# Tuning a minibinder against a Haematospirillum FeoC domain protein

The target was the transcriptional regulator HTH-type FeoC domain-containing protein from Haematospirillum.

Target sequence: MNSLFAIRHCLQTYGPLSAADIAAHVNSTEEAVEPLIERWIAKGKARRITAPPPCGTRRGGCTTCPSVSVDLYEWV

Starting minibinder: SLSPAKRALLLRRDSELAERFLAIEESVGETPPAIDAFAYRSSNYYNRRLERLLRRGEPFDADAIADEAEREFRRFVARVLQ

In silico complex, binder last:
């Protein structure tokens, strides 16, 4: 169940989520769900939120974190 | 469990029906929650039905099944909107 409607239900229920989290919820892969998520964004029903992940504390986290931003998706 | 070829066919048919349902929802404009819920439930029913037929290896007409599902969805939409 990885149709457009399964992704809609997932985002409406649990959002915001990363593509990896969405794929896990619908028992699929990021490669399979990303085009479907983009379909919802193109329709103006979902949006992408890019946020830096929390670095660790100032003492040790930020200089060793890779520059990792994660895209989250939410139902508008 | 299904073979990879049958799983790919199932995914393709599921996506095709979903696009047909979305086109119907778009024609309505502002869609009541009941229509969204029906689309989700009907697509799940279609997916499970097609998967069962594929597992049995029985001949079936996927286009006819999709047309039936679309007619049922349109009928429900008309009922909600009257």

Nothing here was measured experimentally; all structures and binding effects are computational predictions.

## Around target F5, K43 and K45

The first mutant, S43G, was predicted to come out ahead of the starting design. Binder S43, on helix 2, had only grazed target S3 and F5, and glycine kept just the light contact with F5. The pose shifted, however: binder D14 settled against target L4 and F5, and binder L17 against F5, while binder D36 lost its salt bridge to target R8 and binder A39 eased away from F5. Removing the side chain probably let the helices seat differently. This mutant became the baseline.

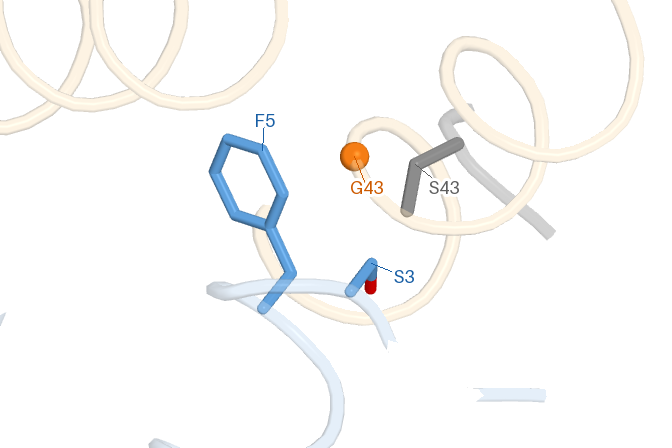
S43G beside target S3 and F5, with the old side chain gray, the new one orange and target residues blue. In every panel, a dashed line is a polar contact in that particular model; some don't hold up in repeat predictions, and the text doesn't count them.

Compared with the baseline, the binder carrying E26Q showed a loss of predicted affinity. This helix 1 position only brushed target K45 in either form, so the contacts did not explain the drop. Charges attract at a distance, and neutralizing the glutamate may have weakened its pull on the lysine. E26 stayed.

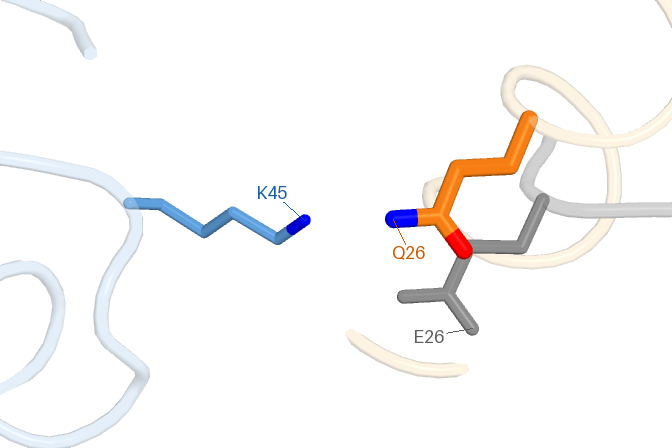
E26Q near target K45.

The call for E19D was that predicted binding went up sharply. Both acids formed a salt bridge from helix 1 to target K43, but aspartate is one methylene shorter. Binder L11 gained contact with target L4 and R39, while binder D14 lost its hydrogen bond to the L4 backbone and its contact with target F5, and binder L22 left target W40. The shorter bridge may have held the helix in a better position. E19D joined S43G in the baseline.

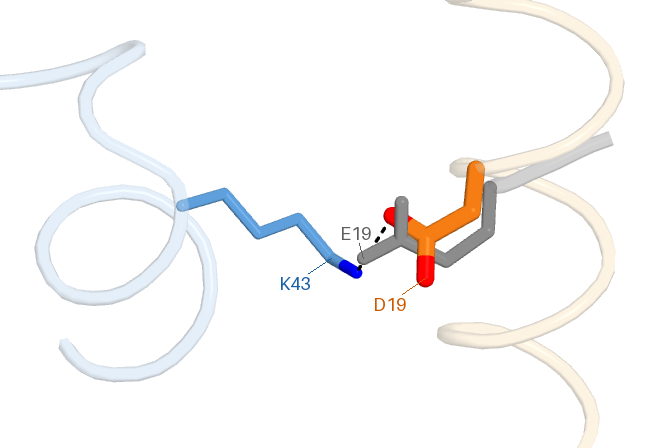
E19D beside target K43.

For S15W/D19W, the computed verdict was strongly unfavorable. Binder S15, on helix 1, had hydrogen-bonded to target R39 and K43, and binder D19 had paired with K43. The mutant could not be placed reliably and was dropped. Added bulk and lost charge were both plausible causes, but their effects could not be separated.

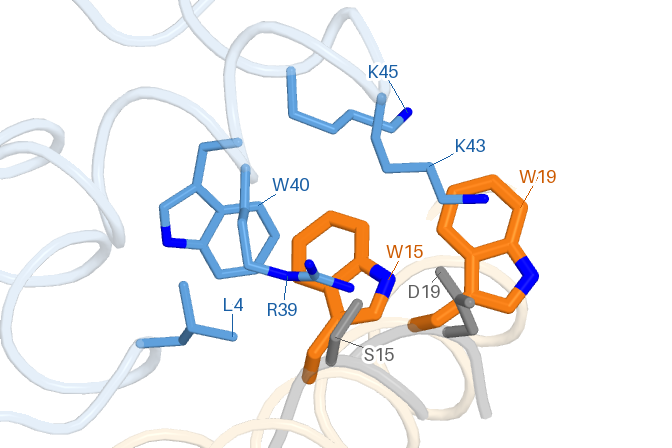
S15W/D19W with target L4, R39, W40, K43 and K45.

## Along target R8, H9 and W40

With Y40W, modelled binding was essentially unaffected. On helix 2, binder Y40 had rested against target F5, A6 and H9, whereas the tryptophan concentrated on H9 and added a hydrogen bond to it. Elsewhere, binder D14 and L22 gained contacts, while binder L11 left target L4 and binder E26 lost the salt bridge it now made with target K45. The trades apparently cancelled, and the baseline kept tyrosine.

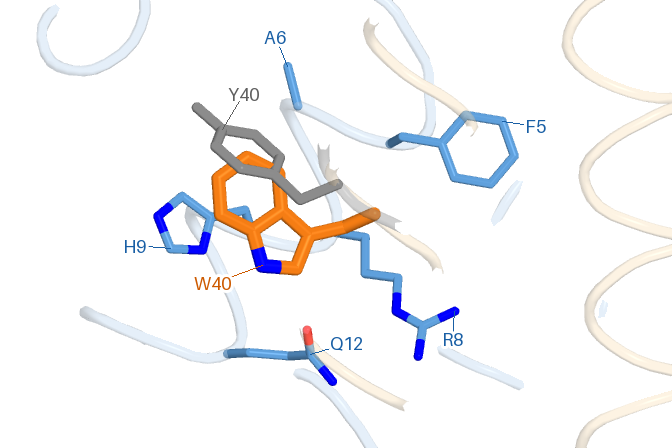
Binder Y40W with target F5, A6, R8, H9 and Q12.

The short version for D14K/L22V was much worse predicted binding. On helix 1, binder D14 had lain against target L4, and binder L22 against target K45. No trustworthy complex emerged for the mutant. Lysine might have been repelled by this basic surface, or valine might have lacked leucine's reach. Neither was kept.

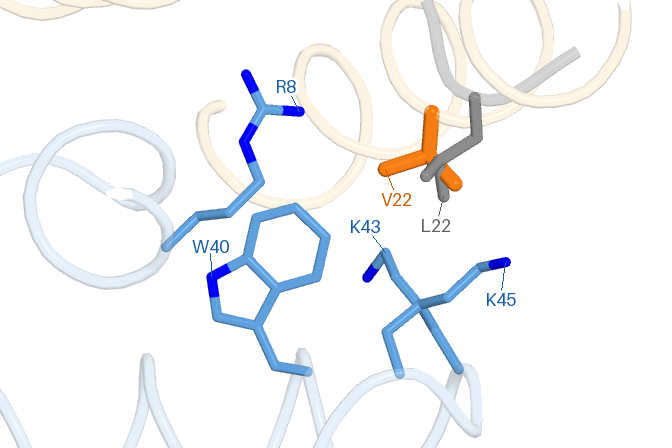
L22V with target R8, W40, K43 and K45.

A39Y/R48K, both on helix 2, was expected to finish far behind the baseline. Binder A39 had only skimmed target F5 and R8, and tyrosine pressed against both, plus target W40. At binder position 48, lysine kept little of arginine's contact with target M1. Although binder D36 regained its bridge to target R8, binder E26 lost its bridge to target K45 and binder N44 left M1. Filling space did not pay off in this pair, though either mutation could have been responsible.

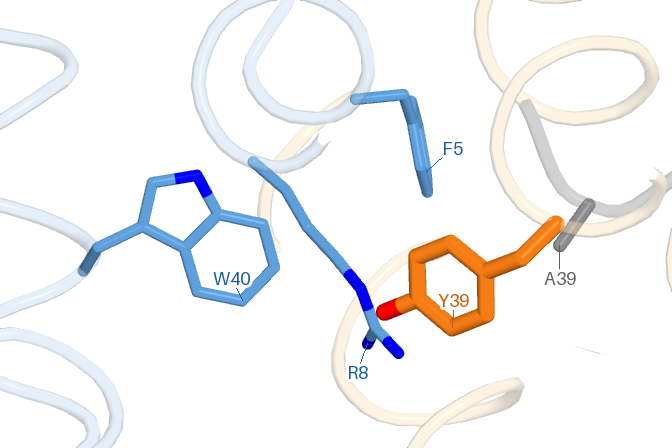
A39Y with target F5, R8 and W40.

Relative to the baseline, E25D showed a large loss of computed affinity. The salt bridge from helix 1 to target R8 survived, but binder S15 stopped lying against target R39 and binder E26 lost target K45, despite gains at binder D14 and L22. Reaching R8 with a shorter acid may have pulled the helix out of position. The same shortening had helped at position 19, so the preferred length depended on the site.

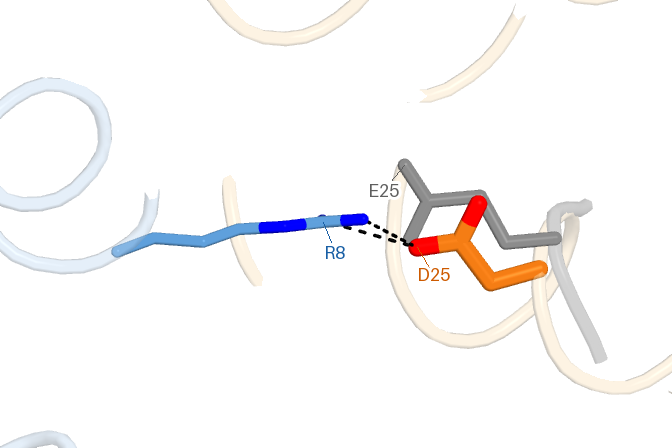
E25D beside target R8.

## Helix 1 across target L4, F5 and R39

The prediction for D14T/S15Q was that binding went down steeply. These mutations replaced the binder aspartate next to target L4 and the serine that hydrogen-bonded to target R39 and K43. Glutamine may have been too long for the serine's spot, but with both changed and the mutant's placement uncertain, that remained a guess.

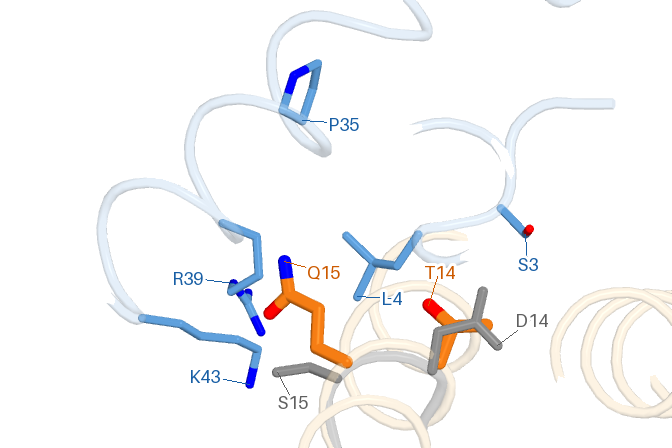
D14T/S15Q laid onto the earlier design's pose, with target S3, L4, P35, R39 and K43.

The modelled verdict on L17H/F21W was very unfavorable. Both helix 1 positions touched target F5 before and after, so contact alone did not account for it. Histidine is more polar than leucine and tryptophan bulkier than phenylalanine, and either might have fitted the F5 ring less well. Among other rearrangements, binder S15 lost its hydrogen bond to target R39.

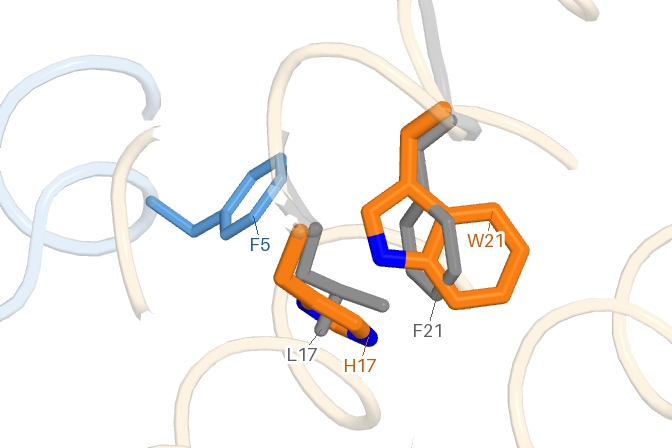
L17H/F21W around target F5.

As for S15K, predicted binding suffered badly. The binder serine's hydrogen-bond partners, target R39 and K43, are both positively charged, and lysine brought a long, positive side chain to the same spot. Repulsion or crowding was a reasonable inference, although there was no dependable structure to confirm it.

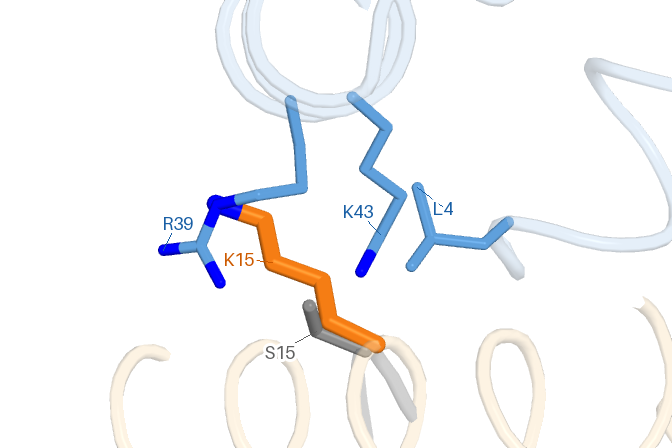
S15K laid onto the earlier design's pose, with target L4, R39 and K43.

In short, A18Y/N47K was predicted to bind far worse. Binder A18 had nestled against target F5 and W40, and binder N47, on helix 2, against target S3. The mutant found no convincing binding arrangement. Tyrosine may have overfilled a space suited to a methyl group, but the new lysine could also have contributed.

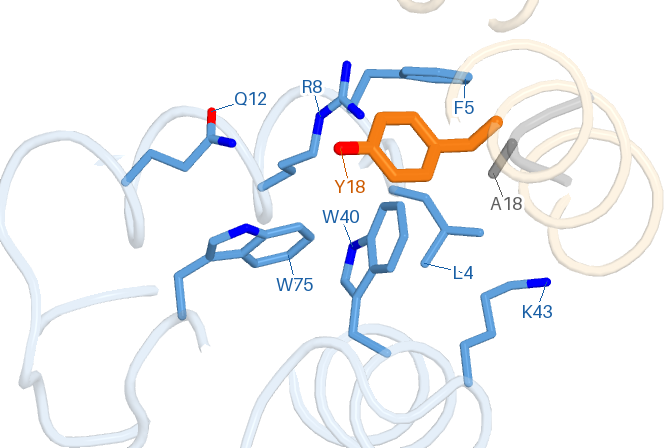
A18Y laid onto the earlier design's pose, with nearby target residues including L4, F5, W40 and K43.

## The target's N-terminal end

N44A was expected to land well behind the baseline. Binder N44, on helix 2, had rested on target M1 and hydrogen-bonded to target S3, and alanine hardly reached either. On helix 1, binder L11, L17 and A18 lost contact with target L4, F5 and W40 respectively, though binder L22 gained W40. The amide seemed to help position the whole binder.

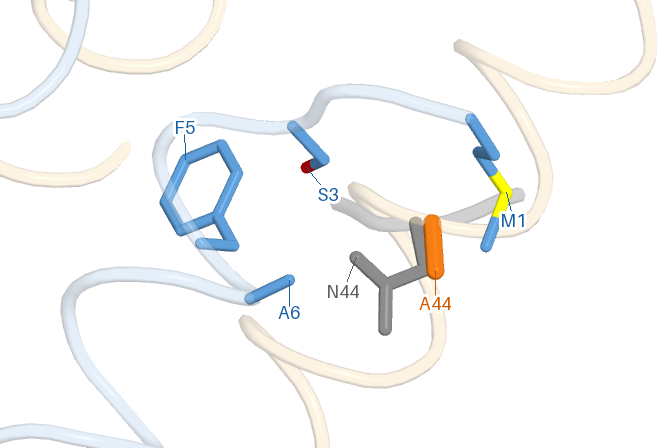
N44A with target M1, S3, F5 and A6.

Against the baseline, the binder carrying F21S lost much of its predicted affinity. Serine still contacted target F5, but a small polar group probably could not replace the nonpolar surface of an aromatic ring. Binder L11 also left target L4 and binder N44 left target M1, and gains at binder D14 and L22 did not compensate.

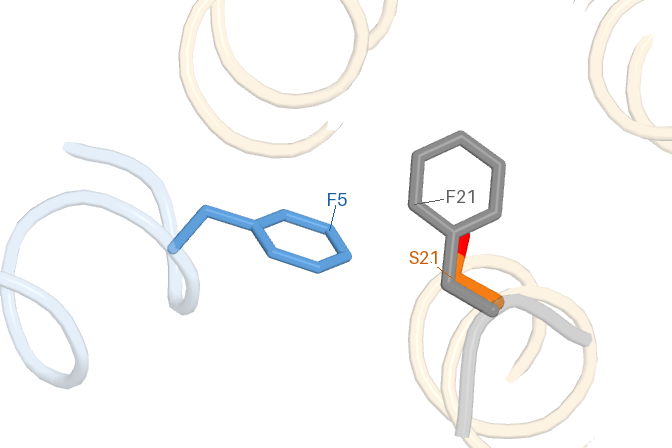
F21S beside target F5.

The call for G43Y was a large fall in computed binding. Where glycine had scarcely met target F5, tyrosine lay against both L4 and F5. Meanwhile binder S15 lost its hold on target R39, including the hydrogen bond, and binder L11 left L4. Since glycine had also beaten serine, this position apparently needed empty space more than extra contact.

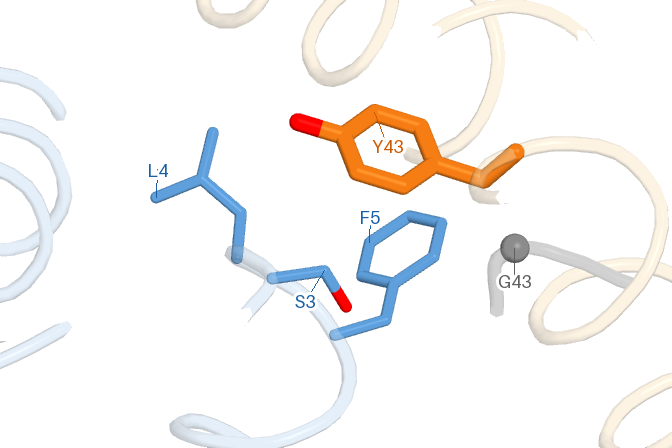
G43Y with target S3, L4 and F5.

## The patch around target R39 and K43

For S15D/R48T, the predicted verdict was favorable. Binder D15 turned the serine's hydrogen bonds into salt bridges with target R39 and K43, kept the backbone hydrogen bond to K43 and touched target L4. Binder T48 gave up the contact with target M1. Binder D14 gained target S3 and a hydrogen bond to the L4 backbone, and binder L22 regained target W40, while binder L11 left L4 and R39 and binder E26 lost its bridge to target K45.

A compact acid between basic residues was the likeliest explanation, consistent with the poor showing of mutants bearing lysine, glutamine or tryptophan there. Still, S15D was never tried alone, so the credit belonged to the pair. Both entered the baseline.

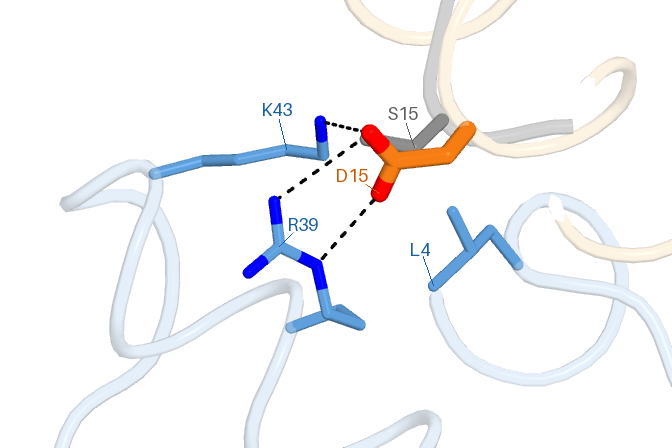
S15D with target L4, R39 and K43.

With D14S/A18W, modelled binding suffered severely. Binder D14 had engaged target S3 and L4, and binder A18 had sat against target W40. The mutant's position was too uncertain to read contacts from. The result echoed the earlier large aromatic at position 18, although again a second mutation clouded the cause.

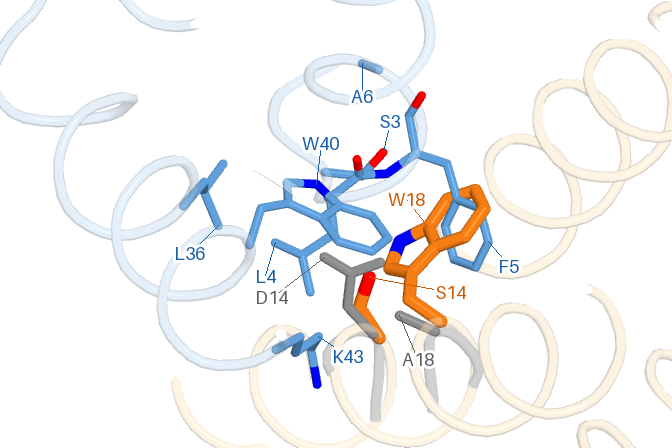
D14S/A18W laid onto the earlier design's pose, with target residues including S3, L4, F5 and W40.

## Helix 2 over target F5, A6 and H9

The short version for Y40T was far weaker predicted binding. Binder Y40 had spanned target F5, A6 and H9, while threonine reached only H9. Binder N44 gained hydrogen bonds to target S3 and the A6 backbone, but binder D14 and D36 no longer rested against target S3 and Q12 respectively. Because tryptophan had been tolerated here, a broad aromatic face seemed to be what mattered. Tyrosine stayed.

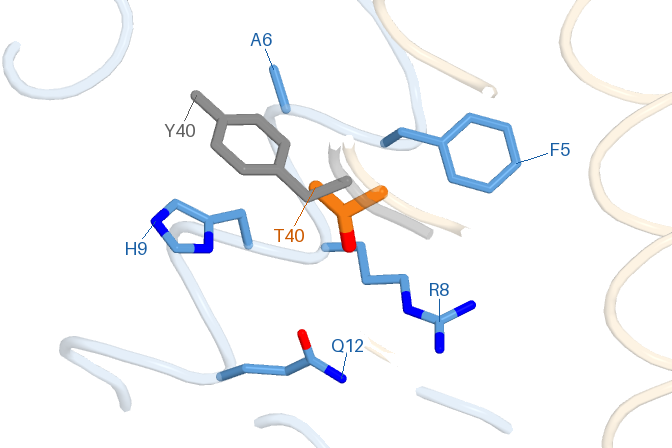
Binder Y40T with target F5, A6, R8, H9 and Q12.

## The whole interface

The best design carried S15D/E19D/S43G/R48T. It was predicted to bind far better than the start, and its interface was modelled with confidence.

Final sequence: SLSPAKRALLLRRDDELADRFLAIEESVGETPPAIDAFAYRSGNYYNTRLERLLRRGEPFDADAIADEAEREFRRFVARVLQ

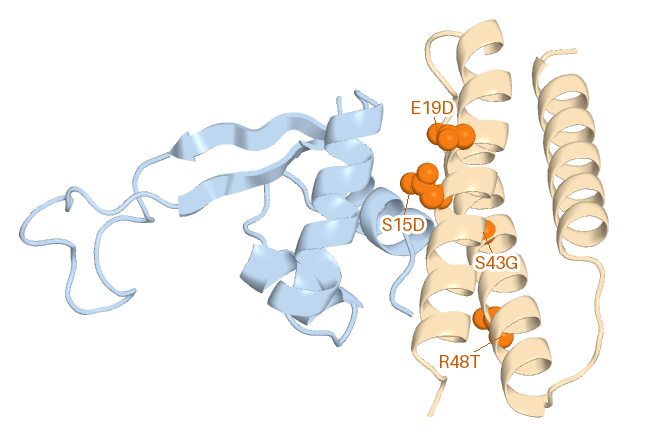
The final complex, with the target pale blue, the binder pale orange and side chains that differ from the start as orange spheres.

The predictions favored a nonpolar center. Binder L17, F21 and Y40 gathered around target F5, and binder A18 and L22 met target W40. Phenylalanine suited position 21, and either tyrosine or tryptophan suited position 40. Nearby on helix 2, glycine did best at 43, and asparagine beat alanine at 44.

Around that center, the predictions favored acids of suitable length facing the target's basic residues: aspartate at binder 15 for R39 and K43, aspartate at 19 for K43, and glutamate at 25 for R8 and at 26 near K45. Binder D14 hydrogen-bonded to the target L4 backbone, and binder D36 engaged target R8 and Q12.

They argued against lysine at binder position 15, a shorter acid at 25, a neutral amide at 26, small polar residues at 21 or 40, and bulk at 43. Large aromatics at 18 and replacements for D14 also looked risky, although that evidence came only from paired mutations.